# Designing a minibinder for a Varroa Roadblock/LAMTOR2 protein

A methionine sits in the loop between a helix and an exposed strand edge of the target, a Roadblock/LAMTOR2 domain-containing protein from Varroa. The starting binder pairs its first strand with that edge, rests its first helix near the methionine and lays its second helix along the target's helix. All structures and outcomes here are model predictions, and experiments might show otherwise.

Target sequence: MGFEDVREQLQQLMQRVDGLNAIVFSDRDGVPVVKVCRIGQDAFGNQIKSEALSSSVSAMTQAARLGMGNVKRMVVCKESNQLVCFNMKQVCVQLFASSAATTGMLLCLENELSSLAEDLARVIETS

Starting binder: NKLDLDVVLFIENPGGPVELTEGTVKNYEEAFQRVVELVKDKLSEETIKKEFDILVEILNKVL

Predicted structure:
């Protein structure tokens, strides 16, 4: 299994939720390891800034520093866009979606994304 | 500072989901008070305010 297999499976997951535009796996510092964009949404995907990724990780860390506890999931919504983040063992996962996307369906991807994160970790170790 | 977006944090024990909402000064104050309720036994209100304002600044950069 290689990075292309992970990317292909992410593309399949992308198709399950209308309005899901990009999936990013980033390390603990918010540096992207894998990014997959929905076909036809390349302009949106190309505009994902490293600051947005690092800020999503920092927000969950800051909440923990404030004493709120360990943040497992974060959902952020603006007028047109939403971001769903999963704080996983070795990586952070960011789902960039339209605000019209069903948040519950995005959240339901967590278990399958967790499995892909484990696959990605094995790929990194054997490379 | 204003919270410029709606945020839900899902926290592993004991807090459960913490909803922080965009808005007016009222919405910021509501989000602040929810955080105070979670951590008042651990931190002074002055410290909570400082760290909460940092969190709000970070959150406003996420999207």

Each variant is built on, and compared with, the reference: the best design so far. Mutations are always in the binder.

## 1. D4E and L5F

In the loop before the first strand, D4 forms a salt bridge with target K78, and L5 rests against target V76 and K78. The pair is flagged as a possible no-op for predicted affinity, and the reference stays. E4 only grazes K78 and F5 gives up V76, but a new salt bridge from binder K61 to target E51 may compensate.

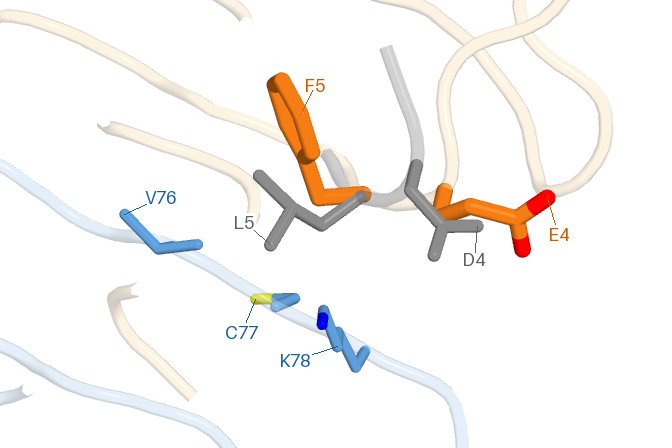
L5F and D4E near target V76, C77 and K78, with old side chains gray, new ones orange and target residues blue. These views use one predicted model apiece and draw its polar contacts as dashes; the description keeps to bonds found in a majority of the models.

## 2. V8I and I11F

In the first strand, V8 pairs its backbone with target V75, while I11 touches target M68 and G69. With these mutations, the binder ends up with better predicted binding and becomes the reference. I8 keeps the pairing, and F11 additionally reaches target A63 and V71. The ring plausibly fills more of the hydrophobic space between helix and strand, though either mutation could contribute.

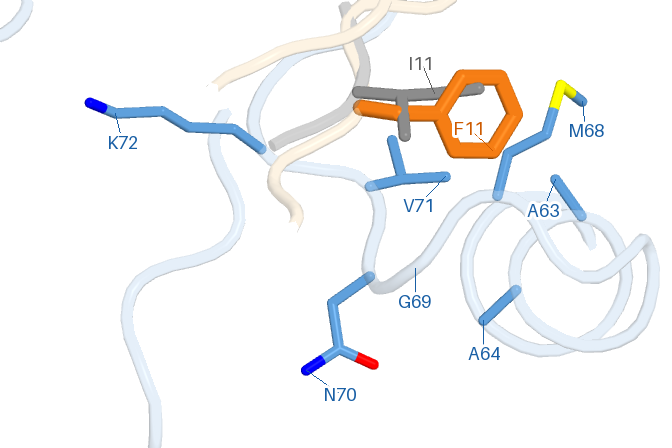
I11F among target A63, M68, G69 and V71.

## 3. D6K and E22L

D6 pairs its backbone with target C77, while E22, in the second strand, has no stable target contact. Predicted affinity improves, and both mutations are carried forward. K6 retains the pairing and L22 stays off the interface, but binder V7 now meets target M74, and binder N13 meets target M68. The benefit may be indirect, since the mutated residues' own contacts do not explain it.

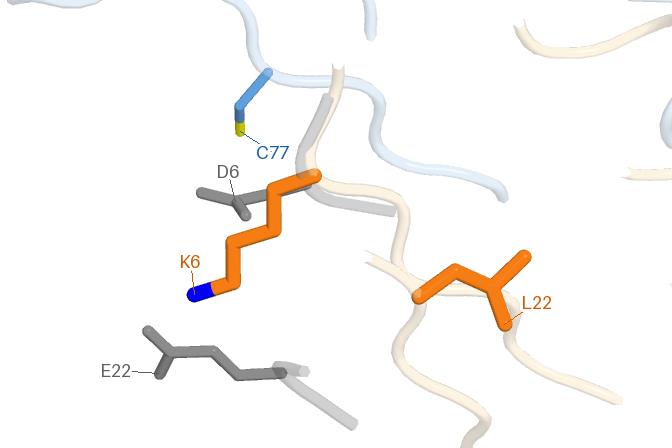
D6K and E22L, shown with target C77.

## 4. T21D and I54K

T21, in the second strand, makes no lasting contact, and I54, in the second helix, leans on target Q62. The prediction flags a possible affinity gain, making this the reference. D21 remains unengaged, and K54 still meets Q62, as lysine's long hydrocarbon stem allows. Binder V62 gains target L83 while binder N13 loses target M68, leaving no clear reason for the gain.

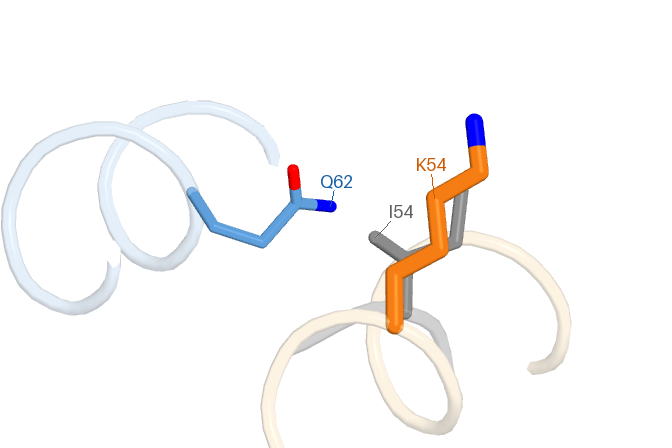
I54K beside target Q62.

## 5. D4G and N60S

D4 now only brushes target C77, K78 and E79, and N60, in the second helix, brushes K78. The binder is expected to bind about as well as before, so the reference stands. G4 remains peripheral, S60 has no persistent contact, and binder L5 loses K78. Neither original side chain seems to contribute much.

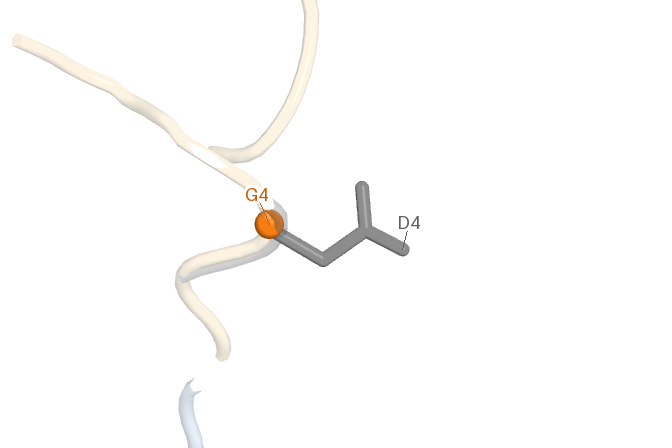
D4G, with no target residue close enough to draw.

## 6. L55Q and K61R

In the second helix, L55 nestles against target A59, Q62 and A63, and K61 touches target E51. Modelled affinity worsens sharply, and the variant is dropped. Q55 trades its packing for a hydrogen bond to target S58, while R61 forms a salt bridge with target E51. A polar amide probably suits the alanine-lined surface poorly, although the two mutations are not tested separately.

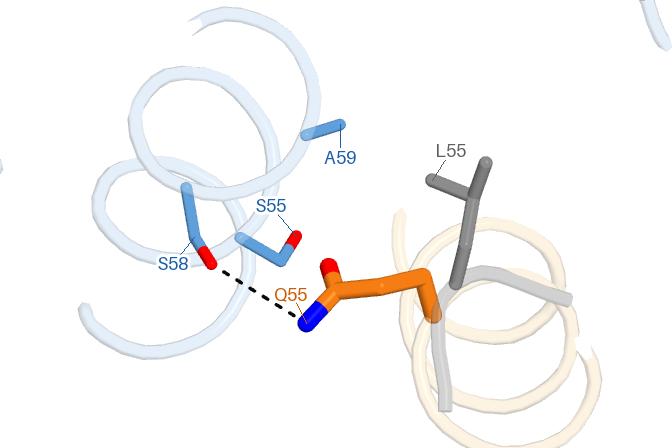
L55Q near target S55, S58 and A59, with the old binder laid onto the new pose.

## 7. F11V and E51N

F11 covers target M68, G69 and V71. Binder E51, in the second helix, hydrogen-bonds to target Q62 and touches target R65. The prediction suggests little change in affinity, and neither mutation is kept. V11 retains only M68, but N51 bonds to R65's backbone, and binder E12 and N13 gain backbone bonds to M68. These may offset the lost packing, so the ring is not indispensable.

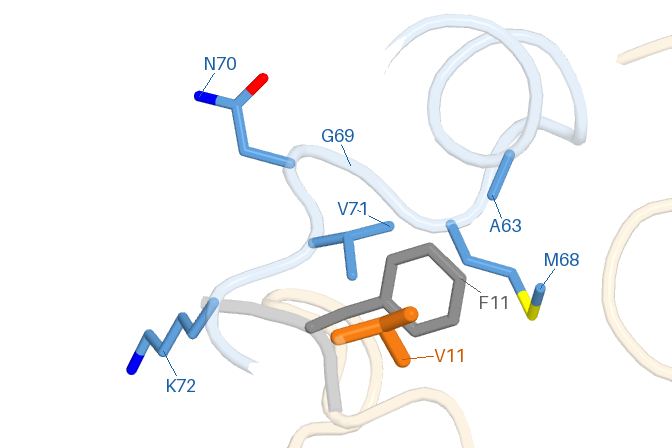
F11V near target A63, M68, G69 and V71.

## 8. L9W and K61T

L9 reaches from the first strand to target A63, V71 and M74, and K61 lies against target E51. This binder ends up far worse in predicted binding and is set aside. W9 loses M74, whereas T61 keeps its partner and adds a hydrogen bond to target S55. The likelier problem is that tryptophan is too bulky to sit where leucine does.

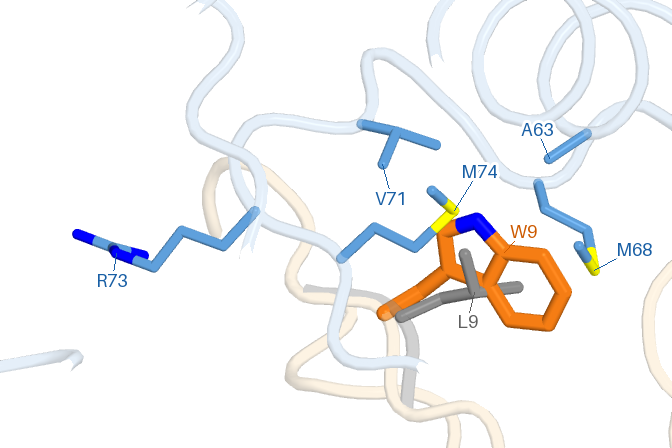
L9W among target A63, V71 and M74.

## 9. L59F and K61N

In the second helix, L59 contacts target A59, and K61 contacts target E51. Computed affinity worsens, leaving the reference in place. F59 adds target M74 and V76, while N61 scarcely reaches the target. The ring may crowd the interface, or the lysine's contact may be missed. More contacts need not mean a better fit.

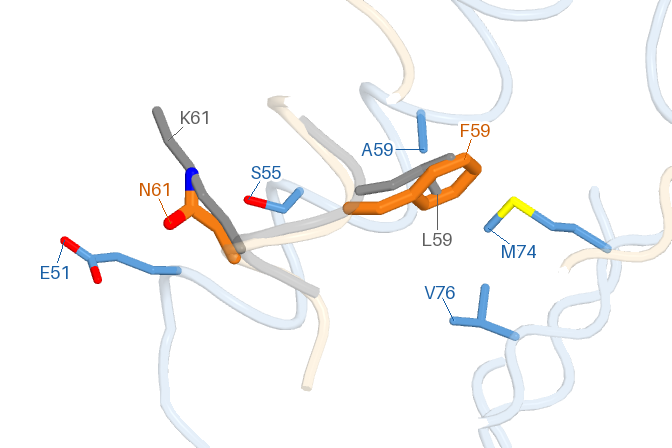
L59F and K61N with target E51, S55, A59, M74 and V76.

## 10. V39A and N60S

V39, in the first helix, sits against target G67 and M68, and N60 skims target K78. The model flags a possible affinity gain, and this becomes the reference. A39 only grazes target L66 and S60 has no firm partner, but binder L5 regains target V76 and binder N13 again bonds to M68's backbone. Alanine may let the target loop settle differently. N60S also appears in neutral variant 5, which hints at V39A as the cause without isolating it.

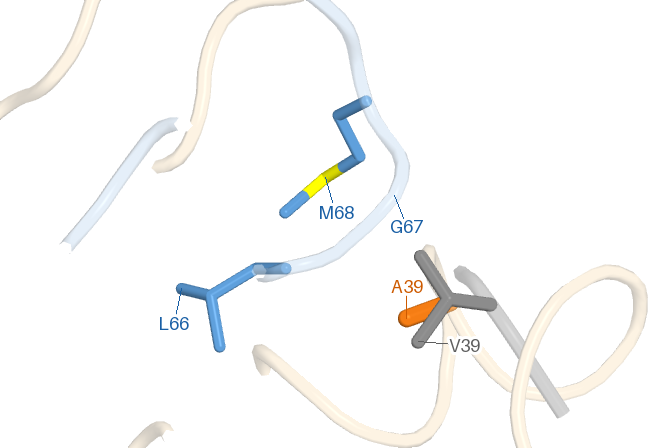
V39A beside target L66, G67 and M68.

## 11. F10D and L38M

F10 pairs its backbone with target K72 and R73 and lies along R73, while L38, in the first helix, touches target M68. As for predicted binding, the binder ends up worse, and neither mutation is kept. D10 preserves the pairing and adds a salt bridge to R73, and M38 still meets M68. An exposed charge pair may be worth less than an aromatic ring against arginine, and aspartate generally favors strands poorly.

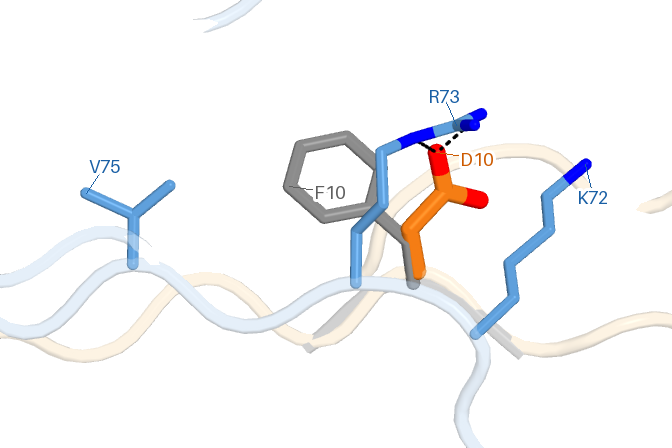
F10D with target K72, R73 and V75.

## 12. E12L and L59V

E12 pairs its backbone with target N70 and rests on target K72, while L59 now only skirts target A59 and M74. Predicted affinity falls, so the reference holds. L12 keeps both partners and V59 reaches target V76, but binder L5 and V7 lose V76, and binder L9 loses target V71. Looser strand packing, or removing a negative charge near K72, could account for the loss.

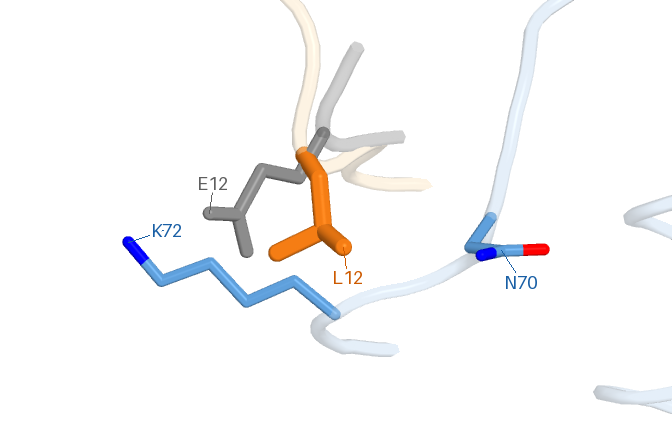
E12L beside target N70 and K72.

## 13. L38Q and E51Y

L38 touches target M68, while binder E51 hydrogen-bonds to target Q62 and forms a salt bridge with target R65. The pair registers as a possible no-op for modelled affinity and is not adopted. Q38 still meets M68. Y51 loses the salt bridge and side-chain hydrogen bond but keeps the backbone bond and R65 packing. Those lost interactions may be dispensable, or offset by new contacts such as binder L20 with M68.

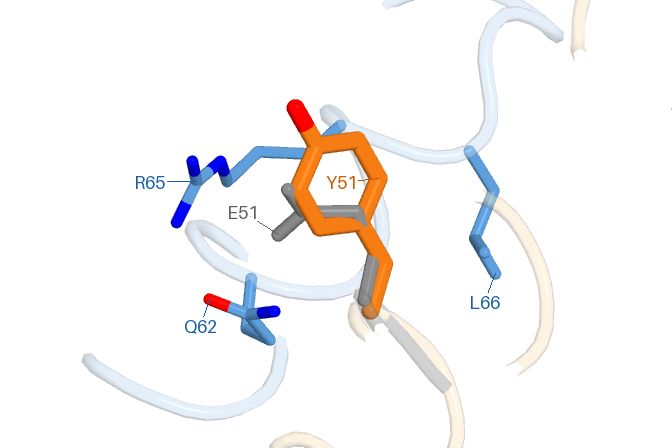
E51Y near target Q62, R65 and L66.

## 14. L9T and L43V

L9 contacts target A63, V71 and M74, and L43, in a loop, covers target L66. The binder is predicted to end up binding far worse, and the variant is discarded. T9 retains only V71, V43 hardly reaches L66, and binder F11 loses A63. Both shorter side chains probably leave hydrophobic surface poorly covered.

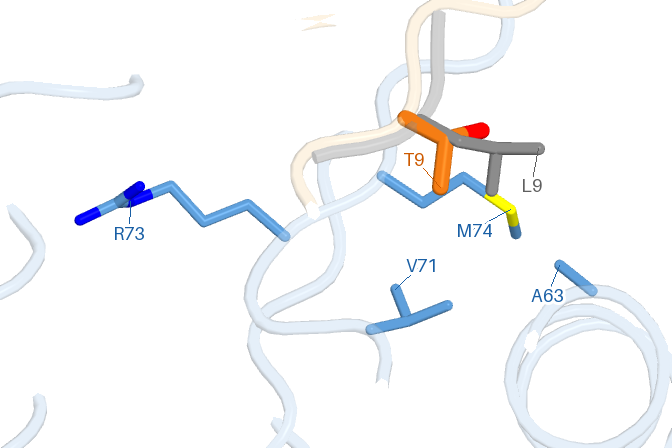
L9T among target A63, V71 and M74.

## 15. F10V and F11P

F10 pairs with target K72 and R73, and F11 fits against target A63, M68 and V71. Computed affinity drops steeply, so the reference is unchanged. V10 keeps the pairing, but P11 touches only M68, and binder N13 loses its bond to that residue. Since valine at position 11 is tolerated in variant 7, proline's constrained backbone is a plausible cause, perhaps compounded by losing both rings.

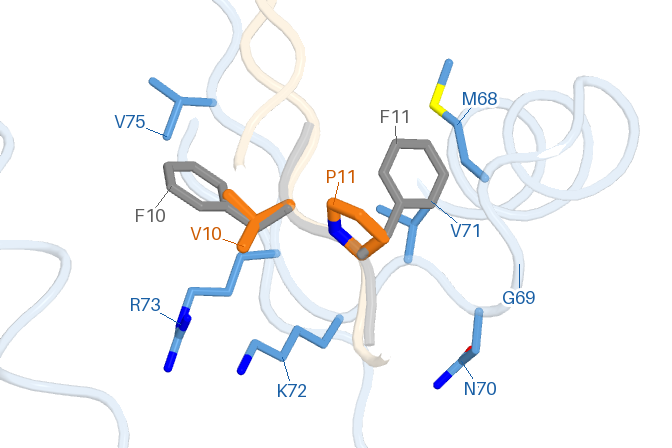
F10V and F11P near target M68, V71, K72 and R73.

## 16. F10D and K42Y

F10 lies along target R73, and K42, in the first helix, just brushes target G67. The prediction flags a possible affinity loss, and the variant is not kept. D10 again forms a salt bridge with R73, Y42 remains marginal, and binder V7 loses target V76, as it does in variant 11. Two losses with different companion mutations point toward F10D.

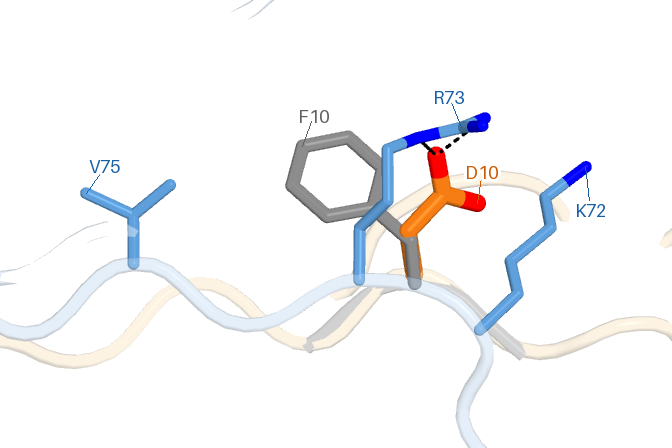
F10D beside target K72, R73 and V75.

## The final design and what the target wants

The best design is variant 10, carrying D6K, V8I, I11F, T21D, E22L, V39A, I54K and N60S. It is predicted to bind far better than the start, with a confidently modelled interface.

Final binder: NKLDLKVILFFENPGGPVELDLGTVKNYEEAFQRVVELAKDKLSEETIKKEFDKLVEILSKVL

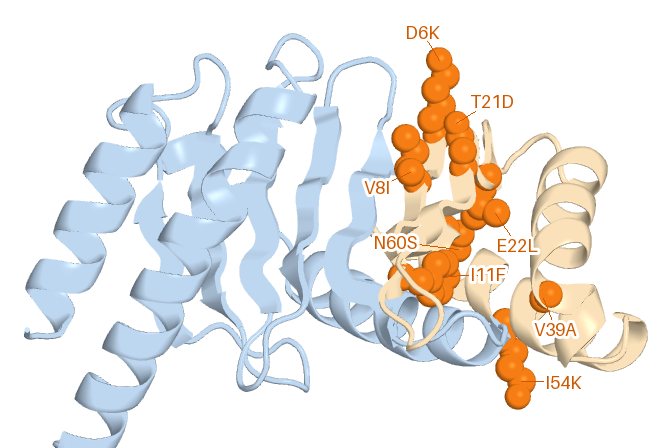
The final complex, with the target pale blue, the binder pale orange and side chains that differ from the start as orange spheres.

The predictions favor a binder strand, positions 6 to 12, paired with the target's edge from N70 to C77. Along it they prefer leucine at 9 against target A63, V71 and M74, and phenylalanine at 10 along target R73. Phenylalanine at 11 suits the space by target M68, though valine is tolerated alongside E51N, and glutamate at 12 is worth keeping near target K72.

Beyond the strand, they favor leucine at binder position 55 against the target helix's alanines, leucines at 43 and 59, and probably a small residue at 39. Binder positions 4, 38 and 51 appear more permissive.

Because every mutation comes paired, these preferences remain inferences. The predictions argue against polar residues at 9 or 55, tryptophan at 9, proline within the paired strand, and trading the ring at 10 for a salt bridge.